Shaping a nanobody to the surface of ribosomal protein bL17

The surface covered by this nanobody lay on bL17, a protein of the bacterial large ribosomal subunit. It comprised a helical patch with nonpolar side chains, a strand offering backbone hydrogen bonds, and an arginine-rich stretch running into a loop. All structures and changes in binding described here were predicted by computation, and none was measured.

Target sequence: MRNRKLGRTADHRKALLRNMATSVIQYGQIETTEMKAKEVSAVVDSLVTLAKRGDLHARRQAAAYVRNIEVDENGTTALQKLFNEIGPEYADRTGGYTRVVKTRIRRGDAAPMAIVEFVK

Starting nanobody: QLQLVESGGGLVQAGGSLRLSCTASGSADSMGWFRQGPGKEREFVASIEVSDGDTYYADSVKGRFTISRDNAKNTLYLQMNSLKSEDTAVYYCAAYIYIGETYKLVHWGKGTRVTVSS

Here is the predicted structure of the unmutated complex.
Amino acid sequence: MRNRKLGRTADHRKALLRNMATSVIQYGQIETTEMKAKEVSAVVDSLVTLAKRGDLHARRQAAAYVRNIEVDENGTTALQKLFNEIGPEYADRTGGYTRVVKTRIRRGDAAPMAIVEFVK
Amino acid sequence: QLQLVESGGGLVQAGGSLRLSCTASGSADSMGWFRQGPGKEREFVASIEVSDGDTYYADSVKGRFTISRDNAKNTLYLQMNSLKSEDTAVYYCAAYIYIGETYKLVHWGKGTRVTVSS
């Protein structure tokens, strides 16, 4: 017997985290639940660590996660932005490249919300 | 590209009032105000849902500030009454684009400075 629902749920969660991490790279910040914001913060911090290394292996690891999208009018991809702009920007910082800022309580389910954003 | 232009900041005496405006170049699912005081992290002030007009306020401004929106002009307002020195900050307009039910893109204006003097 196949357990498709559970497999699709895991695929959807991974896809969501990839989309959120890519959006943080593209826009600098997003808002989501506090739990998800902390999870995305950890993922984006790991991606910045790879970008600071800058070698081919690090680029391939990041490419497996970051969506292949263009993020500006010049055709710069999210991966290119991560490695060519963001990585160098944080060359002198040793971790903690993003932060989670609480915003409000969402009505309905009372979920605590937060923005995940790059530091500075 | 969603653009936000704030106006209405200035110098005001404690106890006074000020109205901030923010005009958006495109559609958003909700809009709001954040502020950053000297030496502080940016903090939430107020937001409004575009679809139903539902509002949210930080505890520190409840009863003193009123958020509203003019749909026809695509303009967000923050009416600030009974201003205190603690309200001194750069006020940022924010616009949210909902990505399903899971997260939101956040766009910022450049900010408008409010200074409350004693």

Numbering is sequential along each chain, with no antibody scheme. At the start, binder residues 102 to 106 ran alongside target Q29 to T32, while binder F34, F44, D54 and Y56 met the region around target T103 to R107. Each candidate was made from the incumbent, the best design so far, and compared with it.

The first candidate carried L105R, replacing a leucine that rested against target Y27. It was predicted to improve binding and became the incumbent. The arginine still lay against Y27 and added a hydrogen bond to it, so its long chain probably served as the leucine had while supplying a polar tip. Contacts elsewhere shifted too.

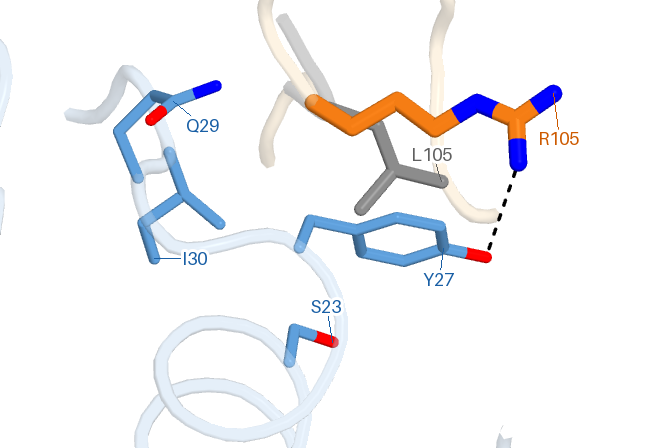
L105R near target S23, Y27, Q29 and I30, with the old side chain gray, the new one orange and target residues blue. Only one of the repeated predictions is pictured each time, with dashes for its possible hydrogen bonds; some don't hold up in repeat predictions, and the text doesn't count them.

Next came S30V, Y96G and Y98R. Of the old residues, only Y96 had a steady partner, target E31. The combination was expected to reduce affinity greatly and was dropped. None of the new residues made a lasting contact. Another arginine may have been unwelcome near so basic a target, but the cause was not isolated.

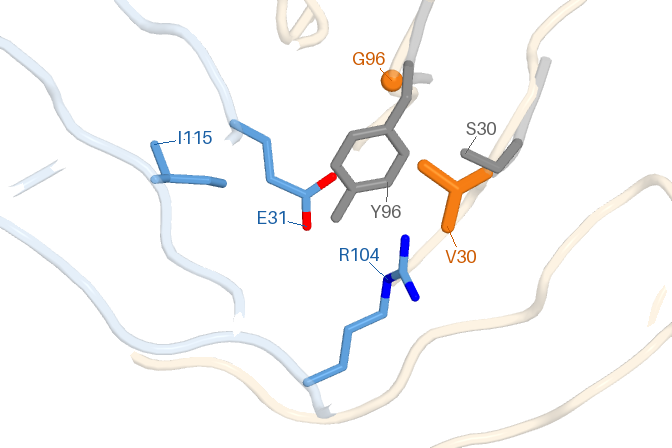
Y96G and S30V with target E31, R104 and I115.

T102D and K104Y changed a threonine touching target L16 and a lysine that paired its backbone with target E31 while sitting near the positive target R104. The pair was expected to enhance affinity and was kept. The aspartate formed salt bridges with target K36 and R106 and a backbone hydrogen bond to target T32. The tyrosine preserved the backbone pairing and lay against target E31 and M113. Added attraction and relieved repulsion could both have contributed.

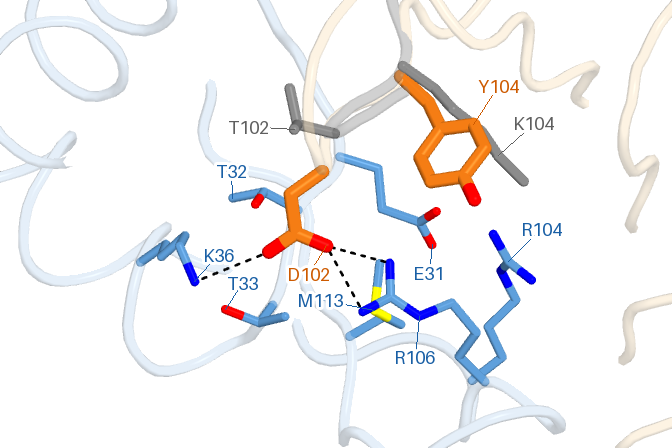
K104Y and T102D among target E31, T32, K36, R104, R106 and M113.

D54S removed a salt bridge to target R107, and the accompanying Y104K took the ring away from target E31 and M113. This was predicted to impair binding severely, so the incumbent stayed. The serine only grazed R107. The lysine formed a salt bridge with E31 but again sat near target R104, suggesting that the bridge could not repay the repulsion and lost contacts.

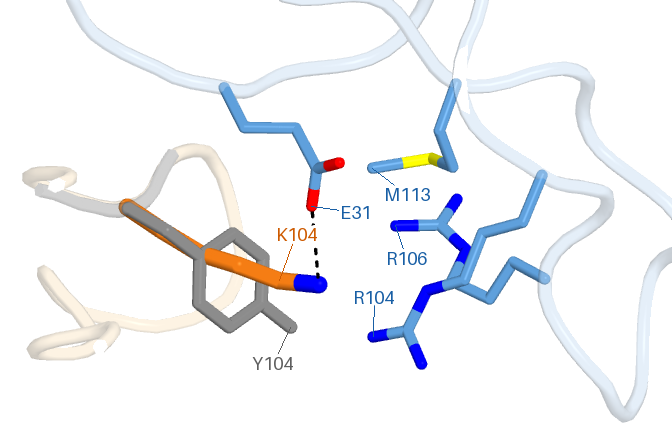
Y104K beside target E31, R104, R106 and M113.

Another candidate joined D54Q, at the partner of target R107, with Y103V. That tyrosine had touched target L16, M20, S23, I30 and T32 and hydrogen-bonded to S23. Predicted binding was essentially unchanged, and neither mutation was adopted. The glutamine scarcely reached R107, while the valine retained M20 and I30, which may have been the contacts that mattered most there.

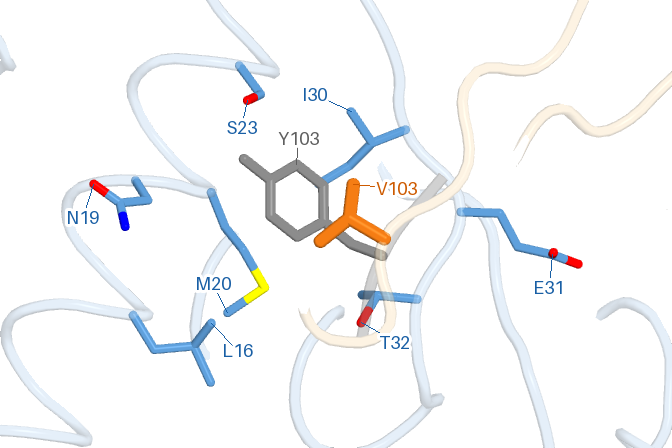
Y103V facing target L16, M20, S23, I30 and T32.

Y103H and Y104F altered neighboring tyrosines, one in the patch around target M20 and S23, the other on target E31 and M113. They were expected neither to help nor to hurt, and the incumbent remained. Histidine kept target M20, I30 and the S23 hydrogen bond. Phenylalanine reproduced the contacts of binder Y104, implying that its hydroxyl was dispensable.

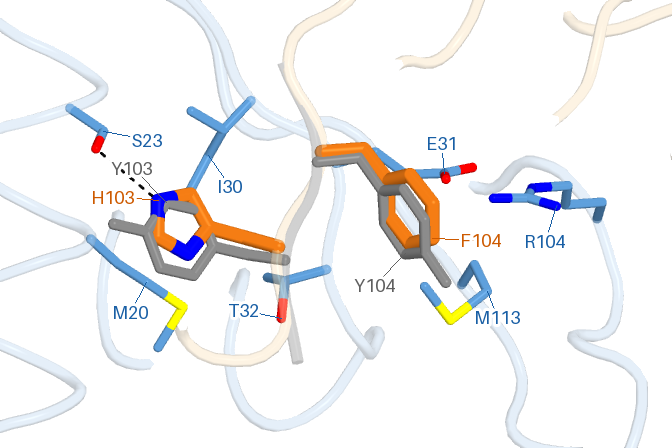
Y103H and Y104F with target M20, S23, I30, E31 and M113.

D102E lengthened the aspartate that bridged target K36 and R106. This single mutation was predicted to impair binding and was not kept. Glutamate held K36 and the backbone bond to target T32 but lost R106. Since the charge was unchanged, the shorter side chain apparently placed its carboxylate better between the positive groups.

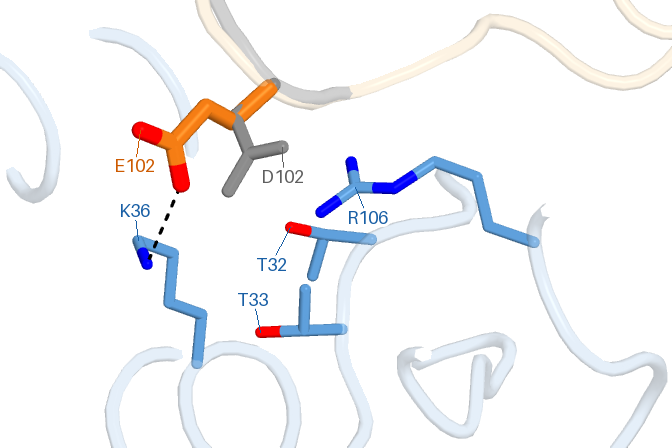
D102E near target T32, T33, K36 and R106.

I99W and Y104M replaced an isoleucine against target Y27 and the tyrosine against target E31 and M113. The candidate was expected to hurt binding badly and was discarded. It could not be placed on the target with confidence, so there were no reliable new contacts to explain the result.

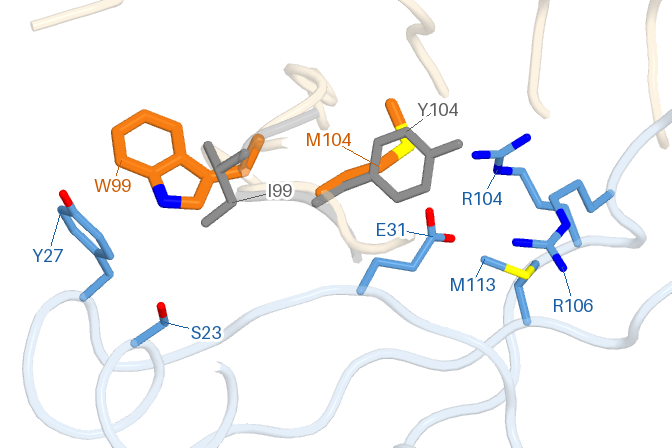
Y104M and I99W with target Y27, E31, R104 and M113.

Y56R was tried with I99L. The tyrosine had leaned on target R104 and I105, and the isoleucine on target Y27. Together they were expected to reduce affinity, leaving the incumbent in place. Both new side chains merely brushed the target, and binder F34 lost target I115. Looser packing was a likely cause, perhaps compounded by a positive charge beside the target's arginines.

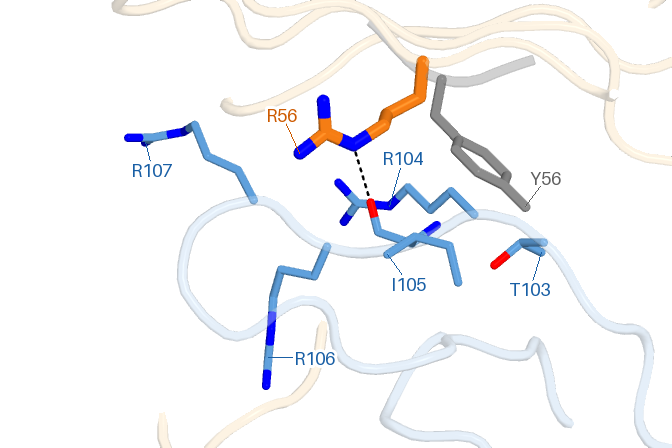
Y56R along target T103 to R107.

Y96G and Y103G stripped away the side chains that met target E31 and the patch around target M20, respectively. The pair was predicted to impair binding and was set aside. Neither glycine made much contact, and binder D102 traded its bonds with target T32 and K36 for target N19, M20 and S23. A side chain at binder position 103 may therefore have helped to hold its neighbor in place.

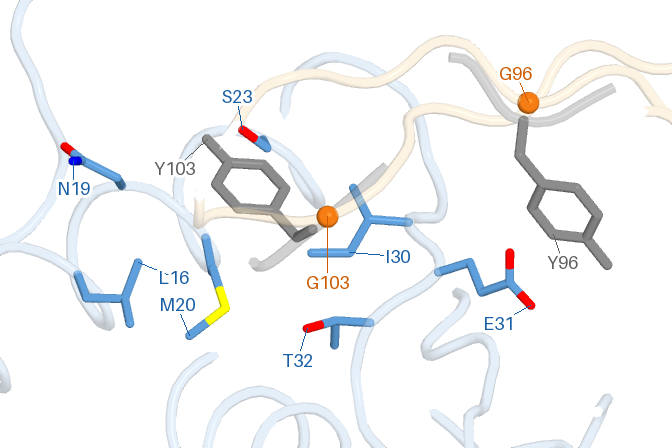
Y103G and Y96G with target N19, M20, S23, I30 and E31.

V106T exchanged a methyl group for a hydroxyl in a valine that touched target I115. It was expected to reduce affinity sharply, and the valine stayed. Threonine retained I115 and even hydrogen-bonded to target Q29, so the contacts did not explain the loss. One possibility was the cost of taking a hydroxyl out of water into a partly nonpolar site.

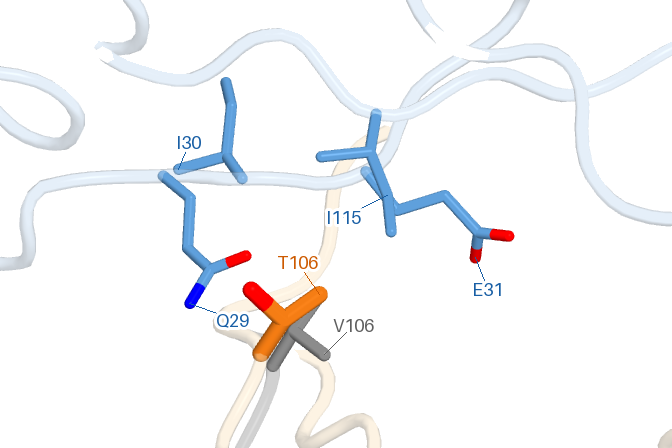
V106T beside target Q29, I30, E31 and I115.

S30V and Y103V were then combined. The serine had hardly reached target R104, whereas the tyrosine spanned the patch from target L16 to T32. This candidate was predicted to improve binding and took over as incumbent. Binder V30 settled against target R104, and binder V103 held target M20 and I30. The new packing was a plausible source of the gain, although neither mutation was tested alone.

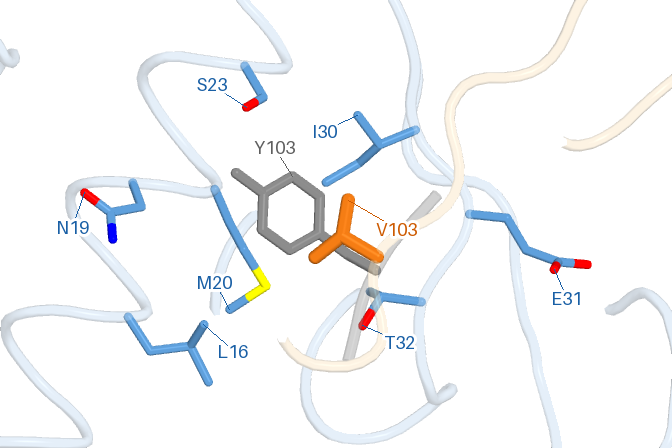
Y103V among target L16, N19, M20, S23 and I30.

S47D and D54W changed a serine at the fringe of target R104 and an aspartate lying against target R107. They were expected to hurt and were not retained. The new aspartate formed a salt bridge with R104 and the tryptophan touched R107, but binder F34 lost target I115. The added bridge perhaps came at the price of packing nearby.

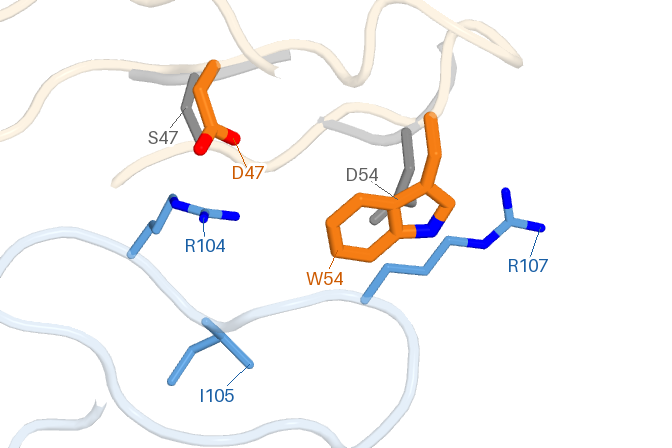
D54W and S47D with target R104, I105 and R107.

D52Q, Y96G and I97V came together. The aspartate had a salt bridge to target R107, the tyrosine touched target E31, and the isoleucine had no steady partner. The set was expected to enhance affinity and was carried forward. Glutamine lay against R107, and binder E49 gained contact with that arginine and a hydrogen bond to its backbone, while binder W108 let go of target Q29. Binder G96 and V97 made no lasting contacts. Rearrangement around R107 may have helped, but no single mutation could be credited.

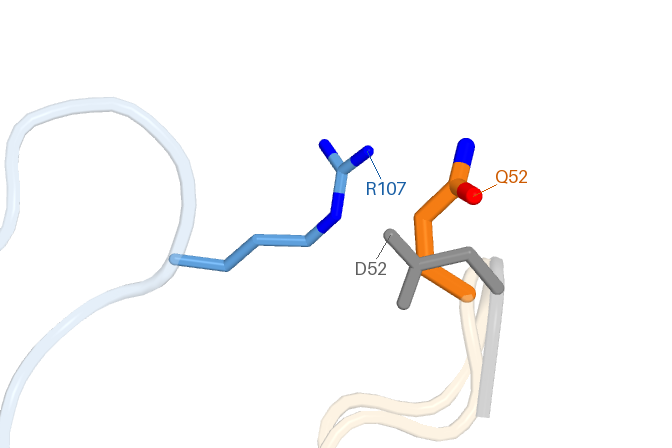
D52Q beside target R107.

V106R replaced a valine that now touched target I30, E31 and I115 and made a backbone hydrogen bond to target Q29. It was predicted to impair binding greatly and was rejected. Arginine gained a salt bridge with E31 but lost I30 and the Q29 bond, and binder F44 parted from target R104. Taken with the threonine result, this suggested a site suited to a compact nonpolar group.

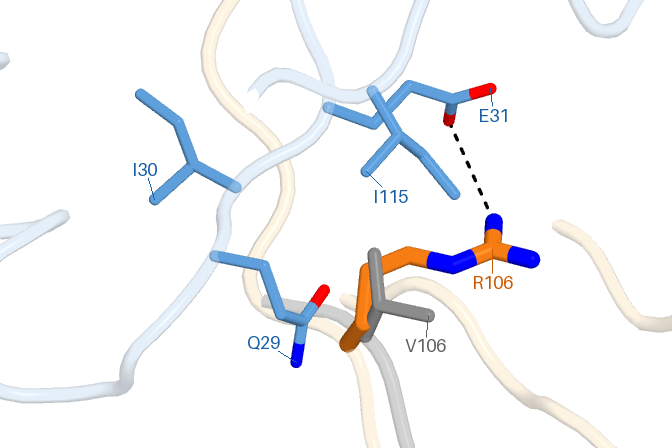
V106R among target Q29, I30, E31 and I115.

D102I and Y104A removed the carboxylate between target K36 and R106 and the ring on target E31 and M113. The pair was expected to reduce affinity steeply, and the incumbent stood. The nanobody shifted, bringing the isoleucine onto target M20 and I30 and the alanine onto target Y27, and the backbone pairing with E31 vanished. The old side chains had probably helped to keep the loop in register.

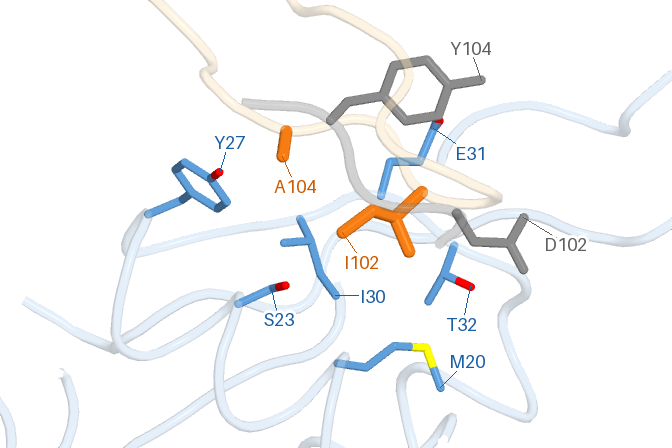
D102I and Y104A near target M20, Y27, I30 and E31, with the old binder laid onto the new pose.

S47E put an acid in place of a serine that by then rested on target R104. It was predicted to impair binding, so the serine remained. Glutamate formed a salt bridge with R104 but also approached the negative target E31, and binder F44 and E49 lost packing on target R104 and R107, respectively. As with aspartate here, disturbed neighbors may have outweighed the attraction.

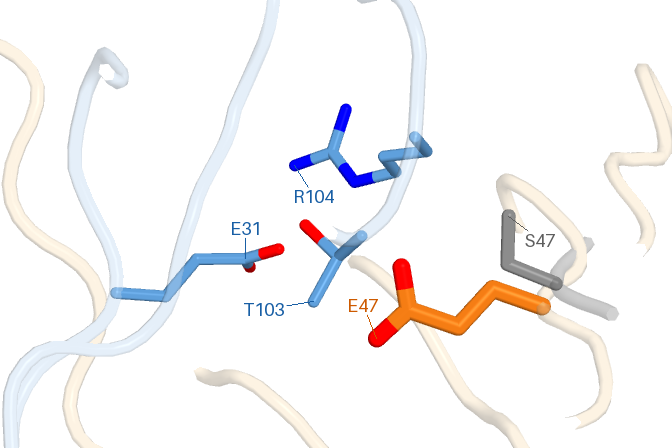
S47E with target E31, T103 and R104.

D54T and Y104R replaced the aspartate bridging to target R107 and the tyrosine covering target E31 and M113. They were expected to hurt considerably and were dropped. Threonine had no steady partner, while arginine kept the backbone pairing and bridged to E31 but gave up M113. Because binder D54 had once been replaced without a net penalty, the lost ring was the likelier cause, though unproven.

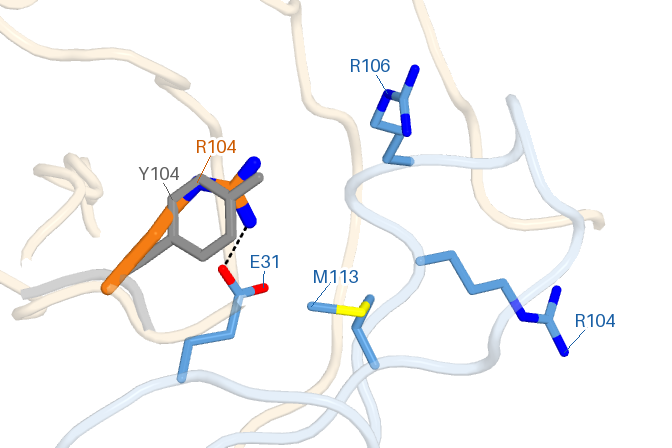
Y104R beside target E31, R104, R106 and M113.

The best design overall thus carried S30V, D52Q, Y96G, I97V, T102D, Y103V, K104Y and L105R. It was predicted to bind far better than the starting nanobody, and its interface was modelled with confidence.

Final nanobody: QLQLVESGGGLVQAGGSLRLSCTASGSADVMGWFRQGPGKEREFVASIEVSQGDTYYADSVKGRFTISRDNAKNTLYLQMNSLKSEDTAVYYCAAGVYIGEDVYRVHWGKGTRVTVSS

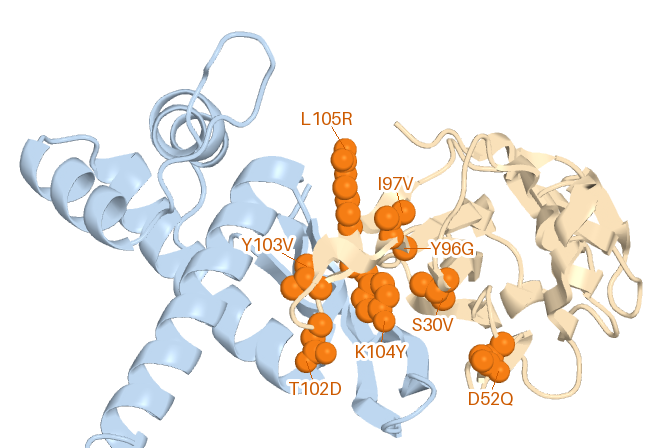
The final complex, with the target pale blue, the binder pale orange and side chains that differ from the start as orange spheres.

The predictions favored a binder whose residues 102 to 106 followed target Q29 to T32 through backbone hydrogen bonds. Binder position 102 was best served by aspartate, reaching target K36 and R106. Position 103 called for a side chain on target M20 and I30, and valine sufficed. Position 104 suited an aromatic ring against target E31 and M113, position 105 an arginine on target Y27, and position 106 a valine against target I115. Beyond this loop, the favored design laid binder V30, F44, S47 and Y56 against target R104, set binder F34 on target T103 and I115, and met target R107 with the polar binder residues E49, Q52 and D54.

The predictions argued against polar or charged replacements at binder position 106, a longer acid at 102 and an acid at 47. On the less certain evidence of combined mutations, they also disfavored losing the ring at 104 or 56 and placing glycine at 103. Even on this highly charged surface, a new salt bridge brought no predicted gain when established packing was lost along with it.